The target is the archaeal large ribosomal subunit protein uL29: MKDLRALTDDELRRRISEAEGDLLRERGIAAMGGAPPSPGKMRALRTNVARALTVLQERHLAPTSAEPNASA

The starting antibody Fv, with its heavy chain (HC) and light chain (LC) each numbered sequentially, is: VH: QVQLVESGGGVVQPGRSLRLSCAASGFTVSDRAMHWVRQAPGKGLEWVALIRAGSNKAYYSDSVKGRFTISRDNSKNTLYLQLKSLRPDDTAVYYCVGARTPTSEIDLEHWGQGTLVTVSS VL: DIQMTQSPSSLSASIGDRVTITCRASRHISKFLNWYQHKPGRAPKLLIYEASTLQAGVPSRFSGSGSGTDFTFTISSLQPEDFATYYCQQSLSVPTAFGGGTKVDIK

Backbone model:
Amino acid sequence: MKDLRALTDDELRRRISEAEGDLLRERGIAAMGGAPPSPGKMRALRTNVARALTVLQERHLAPTSAEPNASA
Amino acid sequence: QVQLVESGGGVVQPGRSLRLSCAASGFTVSDRAMHWVRQAPGKGLEWVALIRAGSNKAYYSDSVKGRFTISRDNSKNTLYLQLKSLRPDDTAVYYCVGARTPTSEIDLEHWGQGTLVTVSS
Amino acid sequence: DIQMTQSPSSLSASIGDRVTITCRASRHISKFLNWYQHKPGRAPKLLIYEASTLQAGVPSRFSGSGSGTDFTFTISSLQPEDFATYYCQQSLSVPTAFGGGTKVDIK
């Protein structure tokens, strides 16, 4: 969580998209009869997505960075 | 209150140059990714260029790369777009756009009213 | 680069109708998709970011959904002030791109 809060929105977005892409590939392999990935890997990917989304949502609720110093 | 005001548009002949300006108030242009977006008559929105906060790294659409230059002057709180080697298909209203937050580059929250560039013989 | 395909290109609807517009990305963009409203002679306006989050001050009749490559924008009950052209835009990466737009006219 703390390391994610140091990232820009753009880096968080890329991490989310990459993790979701990985989840889609693993689900597609399993649906086509391939070996499923370990439950731990799937859980880790979902957790990484959830944590990055939490940081983005926190930034949506915060005031814009048009703070007094930026405005002055 | 954020305000962006474009200027410098006009009618020019093909092959000529223009510089568009965008004066900002209510935020600092160096703190945000800044963009130009254009709309040709009867067409949709087309992203043109971006300059990143801090580093001044710039990115361009393929349609303008090598001909247009985005820049800013932090002392004047002003964004520029230098248009060179203009073609008739560069005819458009050009919008100055500011990103919503200092950490996001791509959410296009703050828009000017646009300045018209017409390229015709 | 990521291409955005938007449909329909135009539609006509009556006041009170439910209007639905779709947008498809050429590759997975997660939920990083914005919607804009553009009225002639005015600046475009950000309505929705991250597929479904309404910008402050945007009426609740506007909504968005989708993730991955397929996205939907809905006006639940069309109002006279909603005549405009609507654009999707991928917000994952630079260079960014807009969809071709959907012009909404009154029937």

Every structure and outcome here is a model's prediction, not a laboratory measurement.

With HC G26F and HC S104P, predicted binding weakens sharply against the starting design, our initial reference. In that design, G26 in CDR-H1 only grazes target A66, while S104 in CDR-H3 rests against target D9. Proline restricts the backbone and may distort this loop, but the variant has no reliable pose to confirm it.

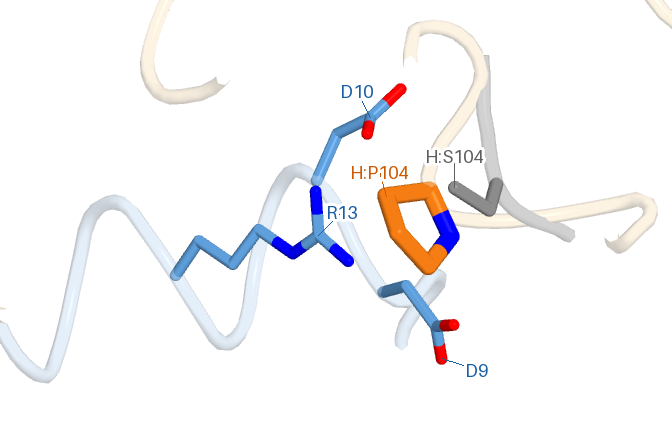
HC S104P laid onto the reference pose near target D9, D10 and R13, with the old side chain gray, the new one orange and target residues blue. Here and below, any dashes link polar atoms that lie close in one sampled model; some don't hold up in repeat predictions, and the text doesn't count them.

Per the model, binding after HC S104G and HC I106W moves steeply downward. Glycine removes the side chain beside target D9, and tryptophan adds bulk where I106 just brushes target D10 and R13. Either could unsettle CDR-H3, and the complex cannot be placed with confidence.

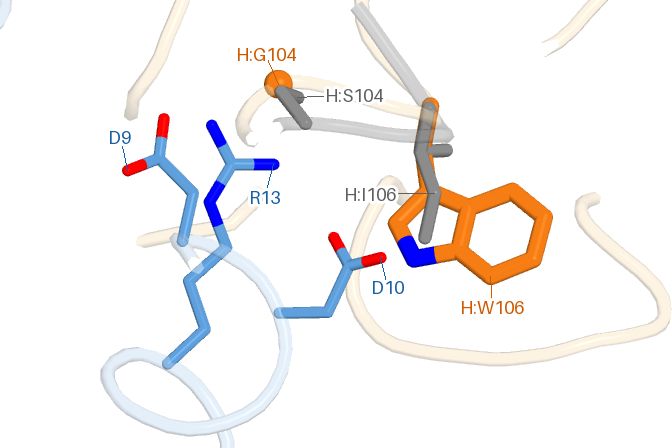
HC I106W and S104G laid onto the reference pose near target D9, D10 and R13.

Combining HC R32F with LC E50R likely disfavors complex formation strongly. HC R32 in CDR-H1 is peripheral, but LC E50 in CDR-L2 forms a salt bridge with target R13 and a hydrogen bond with target H60. Reversing its charge plausibly turns attraction into repulsion, though no dependable pose emerges.

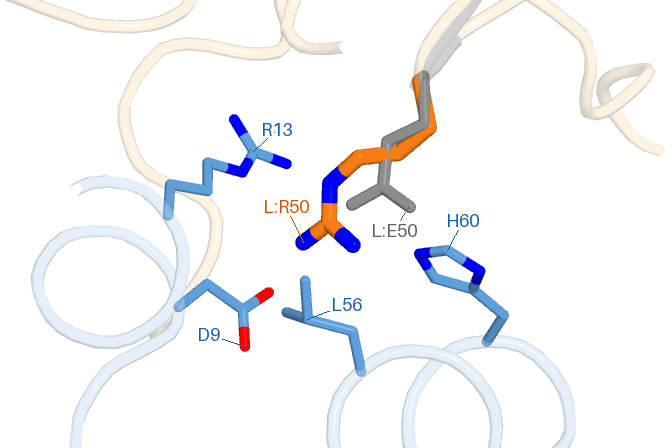
LC E50R laid onto the reference pose near target D9, R13, L56 and H60.

Grafting HC R100K and LC Y49I onto the reference improves its predicted grip on the target. In CDR-H3, R100 skims target H60 and T64, whereas lysine makes no lasting contact. At LC framework position 49, isoleucine lies against target H60 as tyrosine did, so an aromatic ring appears unnecessary. These contacts do not explain the gain. Both substitutions enter the reference.

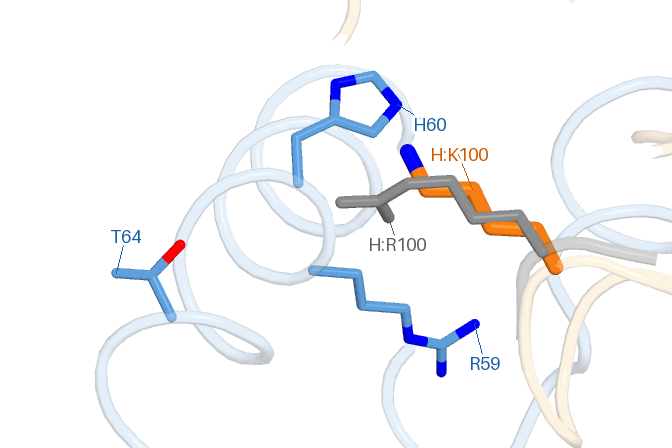
HC R100K near target R59, H60 and T64.

With LC S30W and LC E50D, modelled binding falls heavily, leaving no trustworthy pose. S30 in CDR-L1 sits against target S17 and hydrogen-bonds to target E20, a snug role that tryptophan may be too large to fill. Aspartate keeps the charge of E50 but may be too short to reach both target R13 and H60.

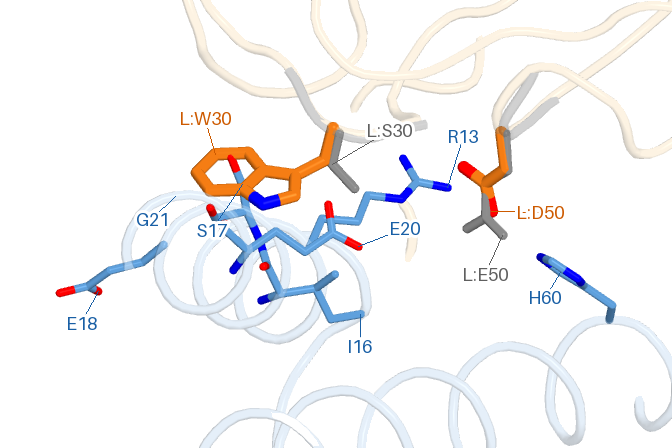
LC S30W and E50D laid onto the reference pose near target R13, S17, E20 and H60.

After HC D107G and LC L92Y, the model puts binding far below the reference. Glycine removes a CDR-H3 salt bridge to target R13. Tyrosine may crowd the helix surface where L92 in CDR-L3 meets target R13, R14 and S17. The variant's placement is uncertain, and the two effects cannot be separated.

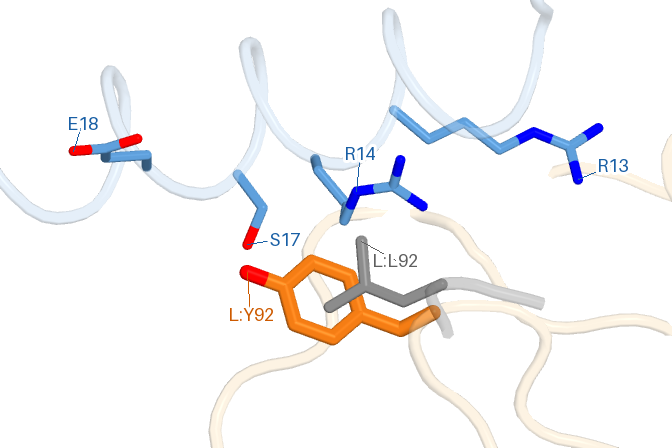
LC L92Y laid onto the reference pose near target R13, R14, S17 and E18.

Pairing HC T101R with LC S30F is expected to hinder complex formation severely, and yields no reliable pose. HC T101 in CDR-H3 has only a glancing contact with target D9. Phenylalanine cannot replace the hydrogen bond from LC S30 to target E20. Together with S30W, this suggests a preference for a small polar residue, although neither substitution is tested alone.

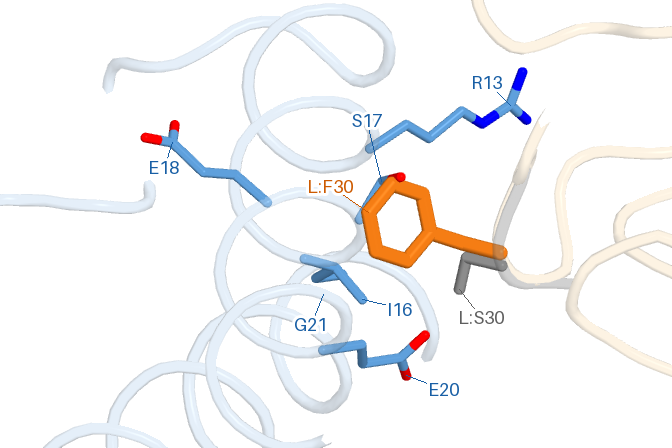
LC S30F laid onto the reference pose near target I16, S17, E20 and G21.

Grafting HC T103H and LC H28S onto the reference leaves its predicted grip about the same. The pose shifts, and HC H103 trades threonine's contact with target T8 for R59 and E67. Its hydrogen bond to target D9 survives, as suits a bond between backbones. In CDR-L1, serine gives up most of histidine's packing on target S17 and E20, while HC D107 nears the like-charged target D9. Gains and losses may cancel, and the reference stays.

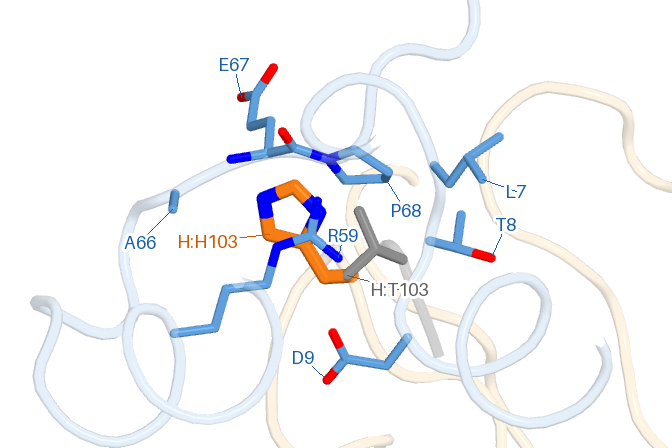
HC T103H near target T8, D9, R59 and E67.

With HC S104P and LC I29M, computed binding weakens and the pose becomes uncertain. LC I29 in CDR-L1 hardly reaches target S17, so methionine may act through loop shape. Every replacement of HC S104 so far accompanies a loss, hinting that serine suits target D9.

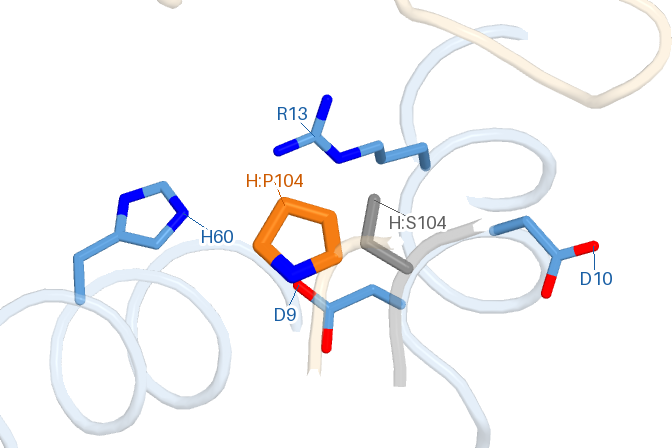
HC S104P near target D9, D10, R13 and H60.

Per the model, HC D107Q with LC H28Q sends binding sharply downward. Neutral glutamine cannot keep the salt bridge from HC 107 to target R13, and LC 28 loses the ring that lies on target S17 and E20. Since H28S appears in a tolerated variant, the lost charge is the likelier cause, but there is no credible pose to check.

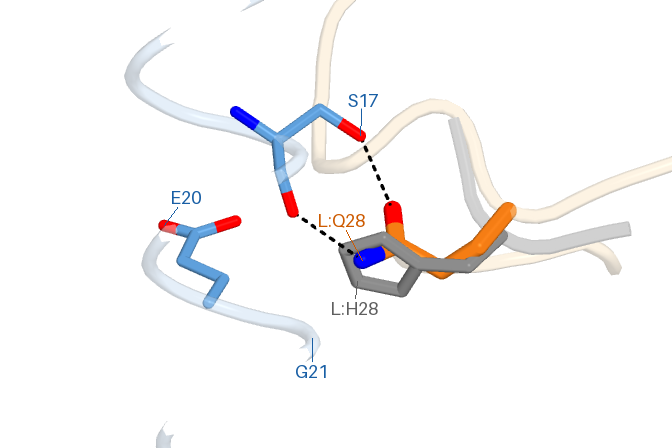
LC H28Q laid onto the reference pose near target S17, E20 and G21.

LC I49N with LC S91G likely disfavors complex formation. In CDR-L3, glycine keeps serine's backbone hydrogen bond to target R13. Asparagine, however, drops isoleucine's contact with target H60, and neighboring LC E50 loses its hold on H60 too. A new backbone hydrogen bond between LC H28 and target S17 apparently does not compensate. Position 49 seems to need a larger, less polar side chain.

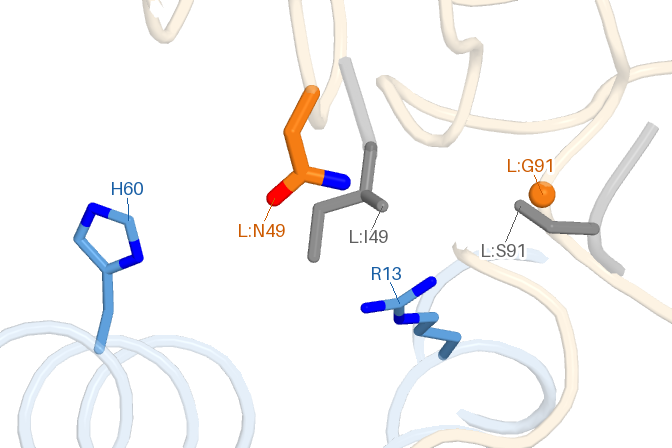
LC S91G and I49N near target R13 and H60.

Introducing HC D107E and LC I29V loosens the predicted grip. Glutamate preserves the salt bridge to target R13, but the pose shifts, LC V29 loses isoleucine's faint contact with target S17, and LC S30 stops packing there. The longer acid or the smaller valine may displace CDR-L1, so keeping a charge pair does not guarantee the same fit.

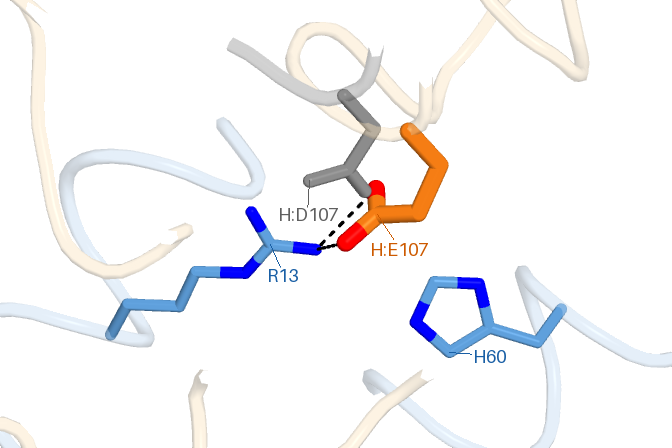
HC D107E near target R13 and H60.

With HC T103N and HC E105L, predicted binding improves greatly. E105 in CDR-H3 makes a backbone hydrogen bond to target D10 but also places one acid beside another. Leucine loses that bond yet keeps the packing without the repulsion. As the pose shifts, HC R52 in CDR-H2 gains a salt bridge to D10. HC N103 retains the backbone bond to target D9 and moves its packing from target T8 to R59.

There are apparent costs: HC D107 approaches target D9, and LC H28 leaves target S17. Better charge matching around D10 is a plausible reason for the gain, though neither substitution is isolated. This variant becomes the reference.

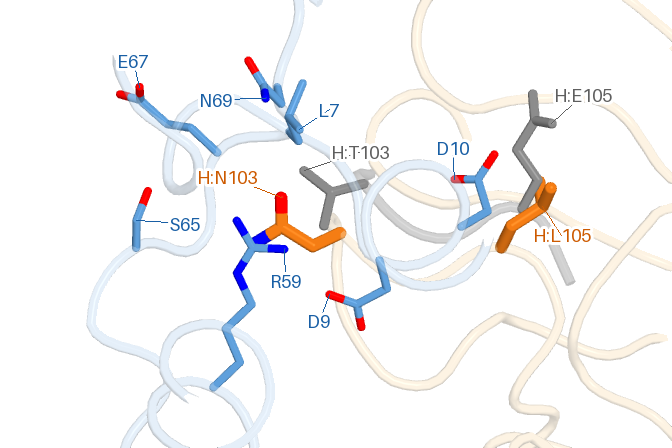
HC T103N and E105L near target D9, D10 and R59.

According to the model, binding after HC L105Y and HC I106V drops far below the new reference. Tyrosine lies against target T8 instead of D10, while valine, like isoleucine, only grazes target R13. The pose shifts, and LC H28 swaps target E20 for S17. The larger ring may fit poorly where leucine sits, although valine could also alter the loop.

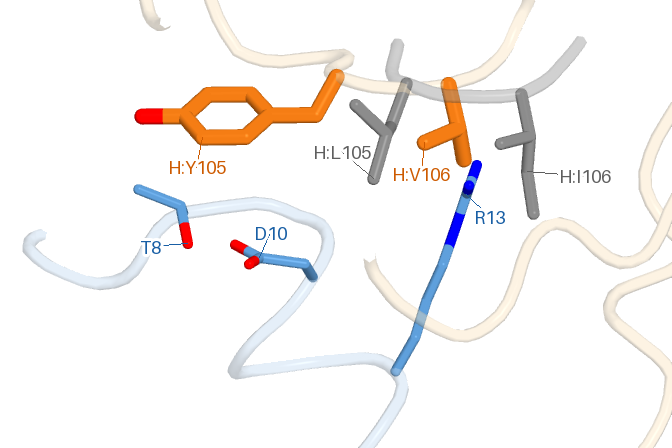
HC L105Y and I106V near target T8, D10 and R13.

Combining HC D31R with LC F32D is predicted to work strongly against complex formation. HC D31 in CDR-H1 has no persistent target contact, but LC F32 in CDR-L1 covers target R13, I16 and L56. Aspartate would put a charge on that largely nonpolar patch, a likely cause of the loss, though the pose is unresolved.

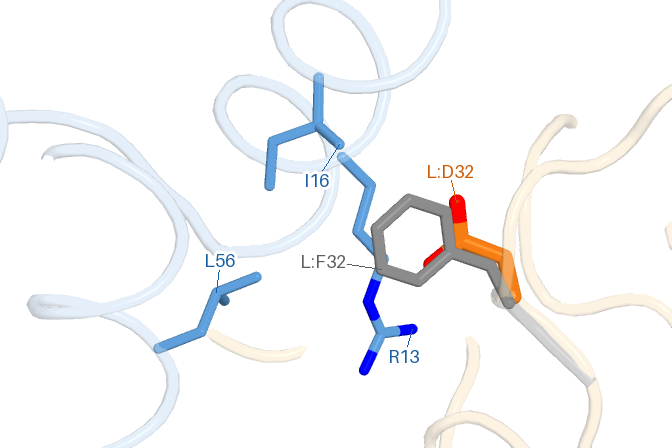
LC F32D laid onto the reference pose near target R13, I16 and L56.

The best design carries HC R100K, T103N and E105L with LC Y49I. It is predicted to bind far better than the start, with moderate confidence in its interface. Its sequence is: VH: QVQLVESGGGVVQPGRSLRLSCAASGFTVSDRAMHWVRQAPGKGLEWVALIRAGSNKAYYSDSVKGRFTISRDNSKNTLYLQLKSLRPDDTAVYYCVGAKTPNSLIDLEHWGQGTLVTVSS VL: DIQMTQSPSSLSASIGDRVTITCRASRHISKFLNWYQHKPGRAPKLLIIEASTLQAGVPSRFSGSGSGTDFTFTISSLQPEDFATYYCQQSLSVPTAFGGGTKVDIK

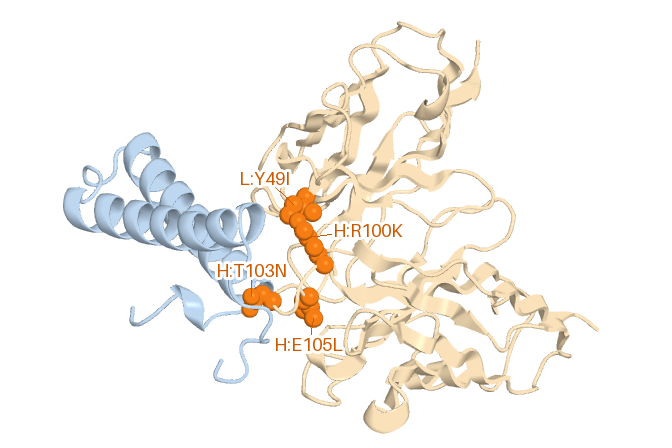
The final complex, with the target pale blue, the binder pale orange and side chains that differ from the start as orange spheres.

The predictions favor a binder that surrounds target R13 with acids at HC D107 and LC E50, the backbone of LC 91, and nonpolar packing from LC F32 and L92. F32 also covers target I16 and L56. Target H60 is best met by LC E50 and isoleucine at LC 49, and target E20 by a small hydrogen-bonding serine at LC 30.

At the acidic target pair D9 and D10, the model favors a backbone hydrogen bond from HC 103, serine at HC 104, leucine at HC 105 and a positive partner in HC R52. HC 103 accepts several polar side chains, with asparagine in the best design.

Because the substitutions come in pairs, the cautions are inferences. Avoid an acid facing target D10, changes to the charge or length of the acids at target R13, proline or glycine at HC 104, a charge at LC 32, and bulky aromatics at LC 30, LC 92, HC 105 or HC 106.